# An antibody Fv against a Nonomuraea I36 peptidase inhibitor, mutation by mutation

The starting design was an antibody Fv that sat across several strands and an adjoining loop of its target, a family I36 peptidase inhibitor from Nonomuraea. All structures and binding changes here are computational predictions, not experimental observations.

Target: MGKFGKAALAAVVSGAALAASCASPAQAATGTETSSAAAAECYASSGNLYCGNAANALIYASAGYTKPGGNPETVVDRLLTTFSYFKCYVSGQRHGGGNSIWYYTYGDVNGRWGYVAAVNVWTSTDPYPGVAHC

Starting Fv: VH: QVQLQESGPGLVKPSETLSLTCTVSGFSISNDDLHWVRQAPGKGLEWLGVIISSGSTKYNTPFTSRLTISVDTSKNQFSLKLSSVTAADTAVYYCARQDSNFDDHWGQGTLVTVSS VL: EIVLTQSPDFQSVTPKEKVTITCRASQSVYKFLHWYQQKPDQSPKLLIKHAKTLVSGIPSRFSGSGSGTDFTLTINSLEAEDAATYYCQQDLRHLWTFGQGTKLEIK

Here is the predicted structure of the unmutated complex.
Amino acid sequence: MGKFGKAALAAVVSGAALAASCASPAQAATGTETSSAAAAECYASSGNLYCGNAANALIYASAGYTKPGGNPETVVDRLLTTFSYFKCYVSGQRHGGGNSIWYYTYGDVNGRWGYVAAVNVWTSTDPYPGVAHC
Amino acid sequence: QVQLQESGPGLVKPSETLSLTCTVSGFSISNDDLHWVRQAPGKGLEWLGVIISSGSTKYNTPFTSRLTISVDTSKNQFSLKLSSVTAADTAVYYCARQDSNFDDHWGQGTLVTVSS
Amino acid sequence: EIVLTQSPDFQSVTPKEKVTITCRASQSVYKFLHWYQQKPDQSPKLLIKHAKTLVSGIPSRFSGSGSGTDFTLTINSLEAEDAATYYCQQDLRHLWTFGQGTKLEIK
């Protein structure tokens, strides 16, 4: 339920909102093959998650967009690839996907560990069944 | 520090079952992917299979009818049984463990020769 | 079934020169491609994980690049101790595949 809305919501939040509830835009169909990537189903194994994610998803130093006190949280890395490994989850700041789940992951630019909001992870439910809490 | 050590007979007769055990020390194996890999003399690495923490096994296709991988978490060990061996199964056998950070640990390998 | 094909199979290289080894996957493995070094009579040693992340303790002359189906291992300024066989390896969905190996020798 929320995950397909979550992906649409993520596109909306990222500024691609116009295609959120529709079939993939023509750009997505001609690009990374999001319809083929949709066949790359999420799975949990040994407490870890393997799942599709938003392109260029930001990885934060903590499970939130802001630090205590309200200042922006540090972006430590990003996911440039669209199918990734997520070690575990935590509860953090509520995000645009309508829950507070963040996944701990390993970035593609510098190999830094950090947190990605579940709205940017194409899970059908959060926390995804079988994934360990950190 | 994590260490893996293969043990078992170095010589096995054709048609018999090759049986090896990997003993892990320095860490519990209950949450890891546990792999067996072999290397025939002068050849490349060949993956045999894995047992994952759920107890599920996945085997490389040529070995599905002959290979069994099992784990004994109380002994911190996992095992390989390869049935109906031939000379083509002569190789160095490695056990390997992959942790949740994708750091891996390999045993030193043990040569198993299949000969009458 | 994912097949990894390395190129070249063998390379003889002068010390201090740059070495490039390629690995092509028969289908996308995303970033789940790793590089191993194996010296004679030793276990494989992980050098690069997830296409381009250098494993702790590995010299910075090693680097990796690529995603999807095309990957490259680079050794900048080859050292004598780098003579070994190199393997790419994928681990998508817990299934491991190794490339056939690239043997690197010093001239």

Numbering runs sequentially along each chain. In VH, Asp33 and Ser53 hydrogen-bonded to target Ser46, while CDR-H3 reached target Tyr50, Tyr85, Lys87 and Trp113. In VL, CDR-L1 covered target Tyr50 and the stretch from Phe83 to Tyr85, CDR-L2 lay against target Tyr106 and Asp108, and CDR-L3 met target Tyr43 and Ser45.

## The VL loops and the target's aromatic surface

Step 1 was VL H50E, at a CDR-L2 histidine that rested against target Tyr106. Predicted binding was sharply reduced, and the Fv could no longer be placed reliably on the target. Putting a negative charge where a ring had met an aromatic side chain was probably costly, since carboxylates resist losing their water.

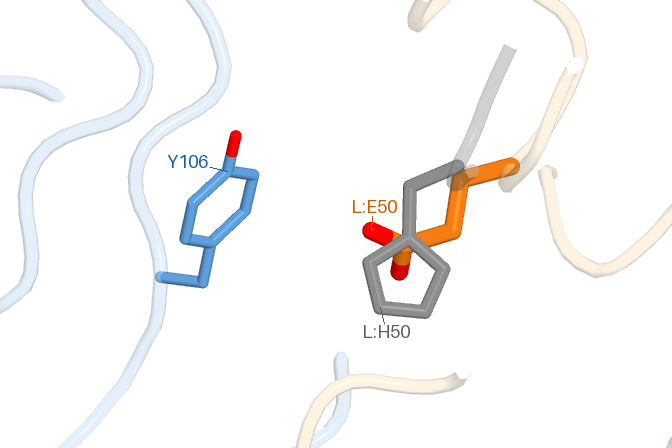
VL H50E beside target Tyr106, with the old side chain in gray, the new one in orange and the target in blue. Only one of the repeated predictions is pictured each time, with dashes for its possible hydrogen bonds; the discussion ignores those that don't recur across predictions.

Step 2, VL F32A, changed a CDR-L1 phenylalanine that touched target Tyr50, Phe83, Ser84 and Tyr85. The variant badly underperformed the parent sequence in silico. No dependable binding arrangement emerged, plausibly because a methyl group left too much of this hydrophobic patch uncovered.

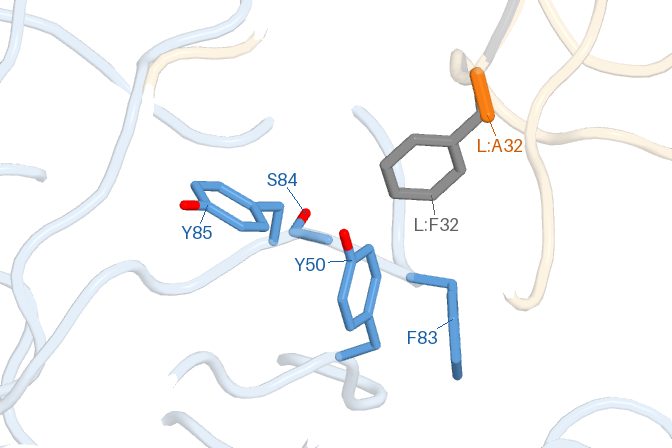
VL F32A, overlaid on the earlier design's pose, with target Tyr50, Phe83, Ser84 and Tyr85.

Step 3 made VL R93K in CDR-L3, where the arginine lay against target Tyr43 and hydrogen-bonded to it through the binder's backbone. Predicted binding was essentially unchanged, and arginine stayed. Lysine reproduced both interactions, suggesting that another long, positive side chain could do the same job in this setting.

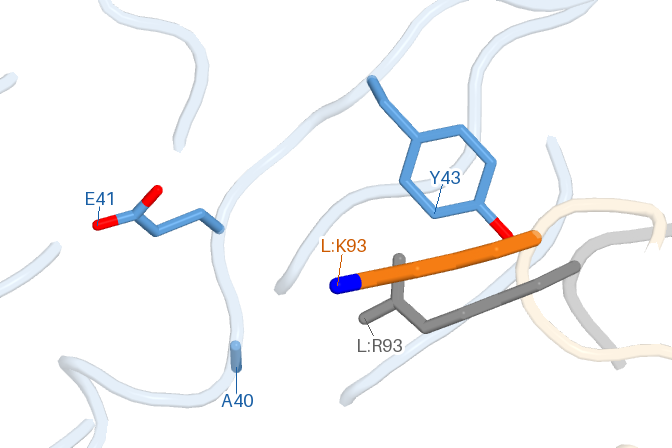
VL R93K with target Ala40, Glu41 and Tyr43.

Step 4, VL F32I, returned to the ring that met target Tyr50, Phe83, Ser84 and Tyr85. Predicted binding improved, and this variant became the parent sequence. Isoleucine touched only target Tyr50 and Phe83. Elsewhere, backbone hydrogen bonds appeared from VH Asp33 and Gln98 to target Ser46 and from VH Ser100 to target Asn48, while VL His94 lost its bond to target Ser45. Taken with the alanine result, this suggested that the site needed hydrophobic bulk, but that a more compact group than phenylalanine let VH settle better.

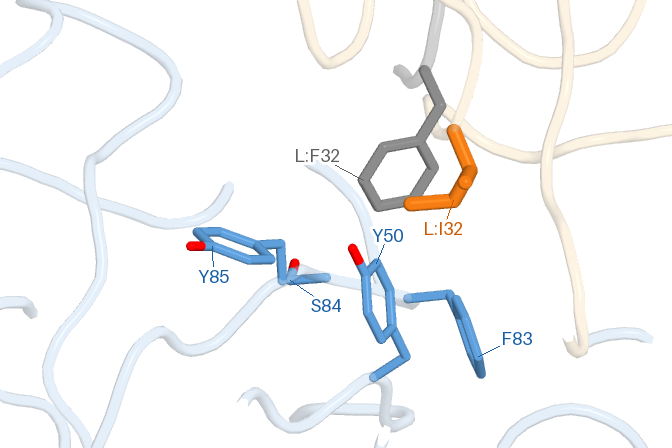
VL F32I among target Tyr50, Phe83, Ser84 and Tyr85.

Step 5 was VL Y30W, at a CDR-L1 tyrosine leaning on target Phe83. It performed about as well as the parent sequence in silico and was not kept. Tryptophan still met Phe83, while neighbouring VL Lys31 lost a hydrogen bond to target Thr81. Either ring apparently supplied adequate packing.

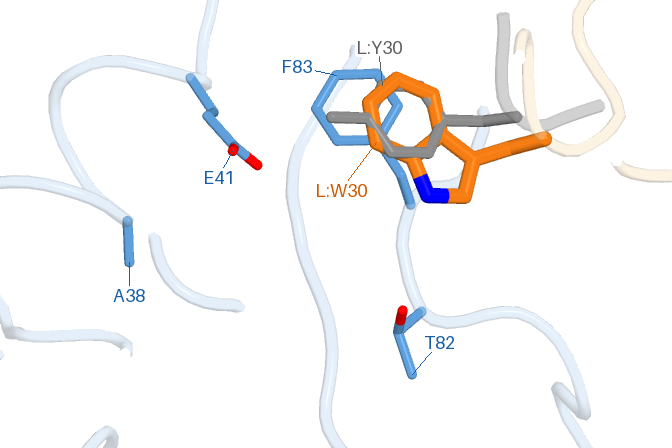
VL Y30W with target Ala38, Glu41, Thr82 and Phe83.

## CDR-H3 and the neighbouring VL contacts

Step 6 combined VH S100N+F102M with VL H94M. The backbone of VH Ser100 had bonded to target Asn48, and VH Phe102 had touched target Tyr85. VL His94 had lain against target Tyr43 and Ser45 and bonded to the backbone of target Ala44. Predicted binding stayed about level, so none was carried forward. Both methionines preserved the packing, the Ala44 bond disappeared, and the VH Asn100 backbone bonded to both Asn48 and Tyr85. Each mutation may have been neutral, or their effects may have cancelled.

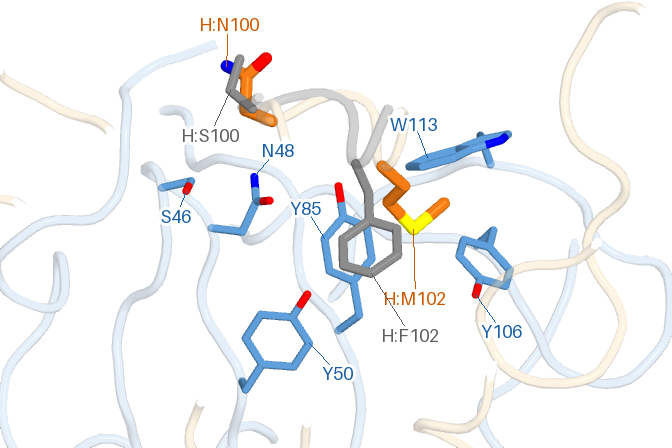
VH S100N+F102M with target Ser46, Asn48, Tyr50, Tyr85, Tyr106 and Trp113.

In step 7, VH N101S shortened a CDR-H3 residue that hydrogen-bonded to target Lys87. This left predicted binding effectively unchanged, and asparagine was retained. Serine only grazed Lys87, so the bond was probably worth little, as is common when water can satisfy the same polar groups.

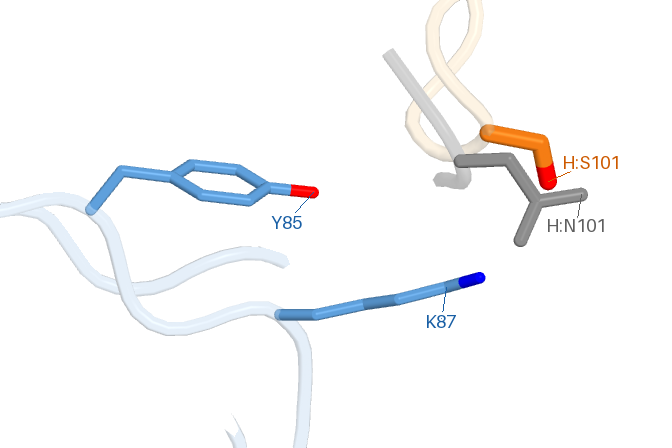
VH N101S near target Tyr85 and Lys87.

Step 8 was VL H50V, at a histidine that by now sat against target Tyr85 and hydrogen-bonded to target Tyr106. The variant underperformed in silico by a wide margin, with no trustworthy placement on the target. Since neither glutamate nor valine could substitute, the site likely favored histidine's combination of a flat ring and hydrogen bonding.

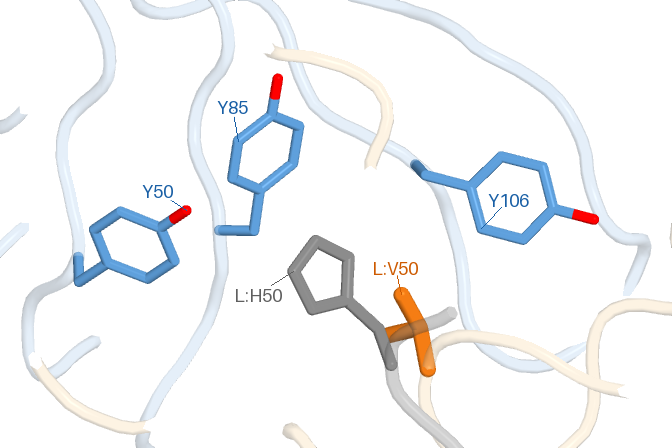
VL H50V with target Tyr50, Tyr85 and Tyr106.

Step 9 introduced VL R93T. In the current parent sequence, the arginine held its contacts with target Tyr43 and also lay along target Glu41, bonding to that residue's backbone. Predicted binding was reduced. Threonine kept the Tyr43 interactions but lost Glu41, so reach probably mattered, which also fit the earlier tolerance of lysine.

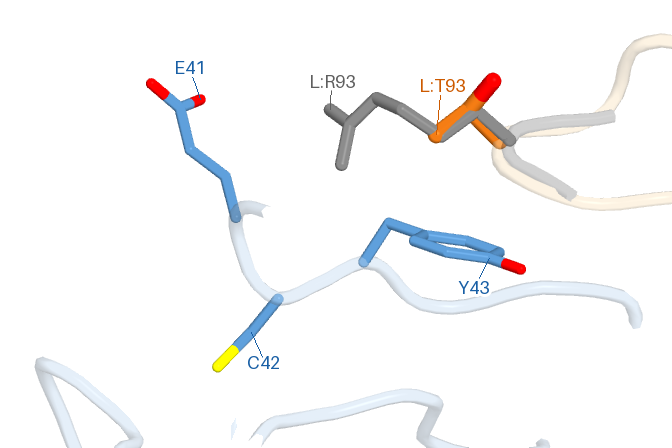
VL R93T beside target Glu41, Cys42 and Tyr43.

Step 10, VH S100R, replaced the serine whose backbone bonded to target Asn48. There was no appreciable change in predicted binding, and serine stayed. Arginine made the same bond, as asparagine had, suggesting that this position worked mainly through its main chain.

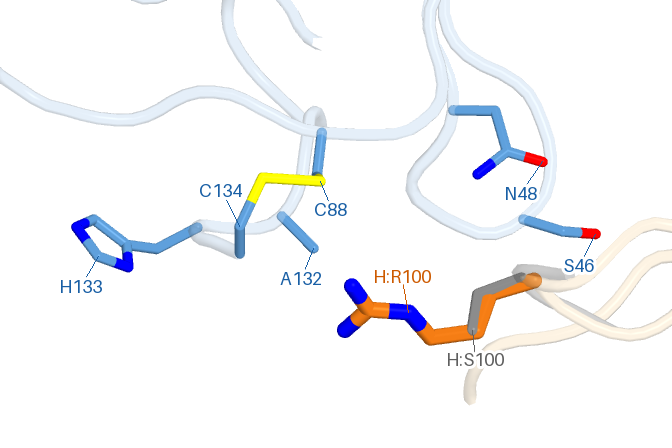
VH S100R with target Ser46, Asn48, Cys88, Ala132, His133 and Cys134.

## Around target Tyr50 and Tyr85

Step 11 joined VH I52L+F102R to VL I32F. VH Ile52, in CDR-H2, had no consistent target contact, VH Phe102 rested on target Tyr85, and VL Ile32 met target Tyr50 and Phe83. Predicted binding was greatly reduced, and the modelled complex became too uncertain to read contacts from. The VL reversion undid step 4, but alone it would merely have restored the starting design, which did dock. A charged arginine among aromatic rings was a plausible further cause, though it was never tested alone.

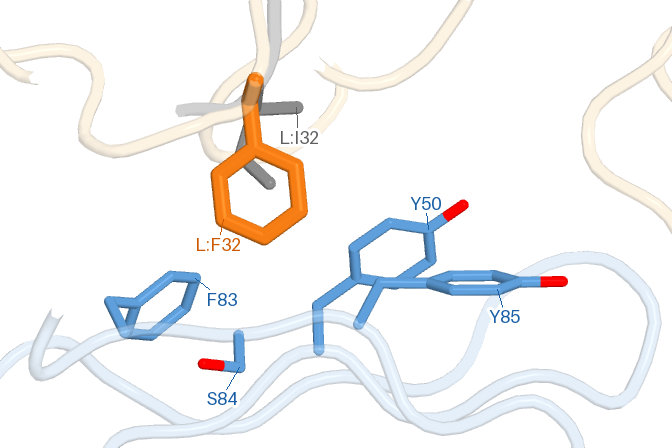
VL I32F with target Tyr50, Phe83, Ser84 and Tyr85.

Step 12 was VH F102A, removing the CDR-H3 ring that lay on target Tyr85. It outperformed the parent sequence in silico and took its place. Alanine still touched Tyr85, and VH Ser100 gained a backbone hydrogen bond to target Lys87. A small side chain may have let the loop approach more closely than either phenylalanine or methionine allowed. The same substitution had been very costly at VL position 32, so the value of bulk depended on where it sat.

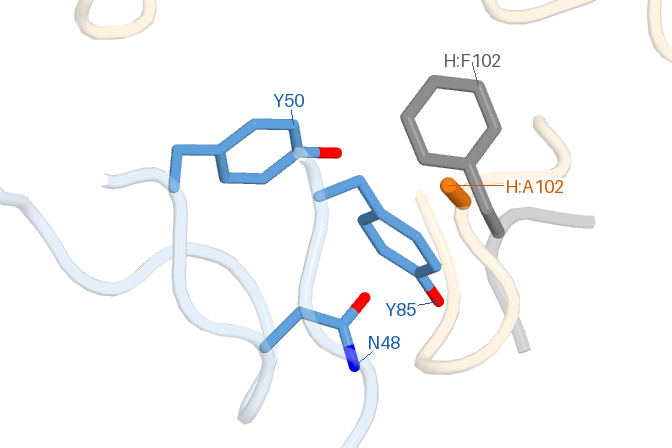
VH F102A with target Asn48, Tyr50 and Tyr85.

## The CDR-L1 and CDR-L3 flanks

Step 13 brought together VH D104I and VL K31Q+L95I. VL Lys31 had contacted and hydrogen-bonded to target Thr81 and Ser84, and formed a salt bridge with target Asp108. Neither VH Asp104 in CDR-H3 nor VL Leu95 in CDR-L3 had a persistent target partner. Predicted binding improved, and all three mutations entered the parent sequence.

Glutamine only brushed Thr81, and neither isoleucine engaged the target steadily. VL Lys52 also lost its hold on target Asp108, as did VL Thr53 on target Tyr106. These contacts did not explain the gain. Loop shape or VH–VL packing may have shifted, but no single mutation could be credited.

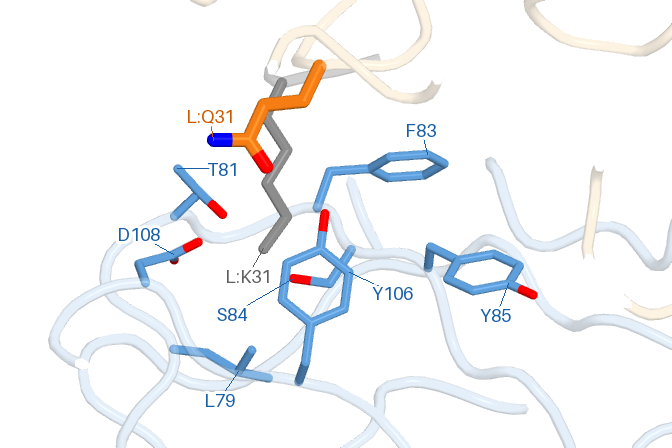
VL K31Q with target Leu79, Thr81, Phe83, Ser84, Tyr85, Tyr106 and Asp108.

Step 14 was VL Y30F+R93K+H94G. VL Tyr30 had rested on target Phe83, and VL Arg93 had engaged target Tyr43 and Glu41, now with a salt bridge to the latter. VL His94 had touched target Tyr43 and Ser45 and bonded to the target's Ala44 backbone. In silico, the combination heavily underperformed the parent sequence.

Phenylalanine still met Phe83, but lysine kept only its packing against Tyr43, and glycine gave up the histidine's contacts for a faint touch on target Tyr50. A looser CDR-L3 was the likely cause, perhaps aggravated by glycine's flexibility, although the mutations were not separated here. Lysine had been tolerated in step 3, but that was before the arginine engaged Glu41.

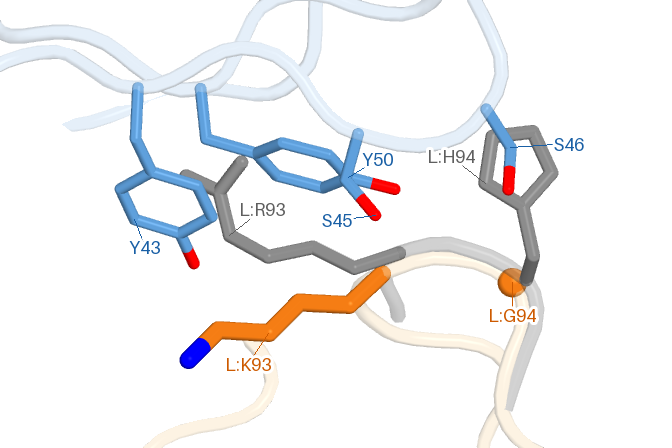
VL R93K+H94G, with the old binder overlaid on the new pose, near target Tyr43, Ser45, Ser46 and Tyr50.

## The whole interface

The best design came from step 13 and carried VH F102A+D104I and VL K31Q+F32I+L95I. It far outperformed the starting design in silico, and its interface was predicted with confidence.

Final Fv: VH: QVQLQESGPGLVKPSETLSLTCTVSGFSISNDDLHWVRQAPGKGLEWLGVIISSGSTKYNTPFTSRLTISVDTSKNQFSLKLSSVTAADTAVYYCARQDSNADIHWGQGTLVTVSS VL: EIVLTQSPDFQSVTPKEKVTITCRASQSVYQILHWYQQKPDQSPKLLIKHAKTLVSGIPSRFSGSGSGTDFTLTINSLEAEDAATYYCQQDLRHIWTFGQGTKLEIK

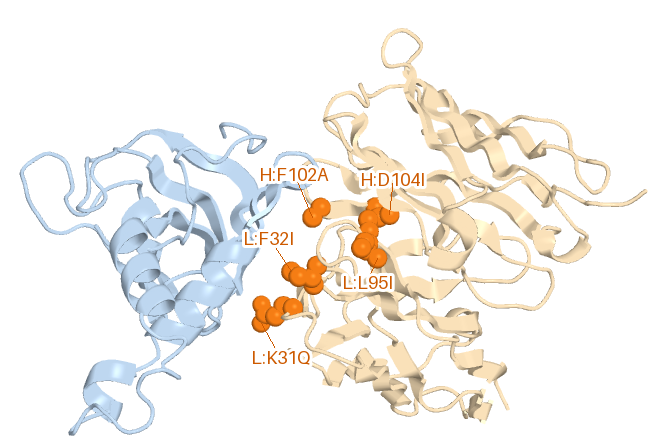
The final complex, with the target in pale blue, the binder in pale orange and side chains that differ from the start as orange spheres.

The predictions favored a close fit to the target's aromatic patch of Tyr50, Phe83 and Tyr85. That meant histidine at VL 50, a medium-sized hydrophobic residue such as isoleucine at VL 32, an aromatic ring at VL 30 and a small alanine at VH 102. Along target Glu41 to Ser45, they favored a long, positive side chain at VL 93, with arginine reaching Glu41, and a residue large enough to pack at VL 94, supported by VL Leu92 against target Tyr43.

VH Asp33, Gln98 and Ser100 supplied hydrogen bonds to target Ser45, Ser46, Asn48 and Lys87, largely through the binder's backbone. Side chains at VH 100 and 101 were forgiving, and the salt bridge to target Asp108 was dispensable in the final combination. The predictions argued against glutamate or valine at VL 50, alanine at VL 32 and threonine at VL 93. Arginine at VH 102 and glycine at VL 94 also looked risky, though each appeared only alongside other mutations.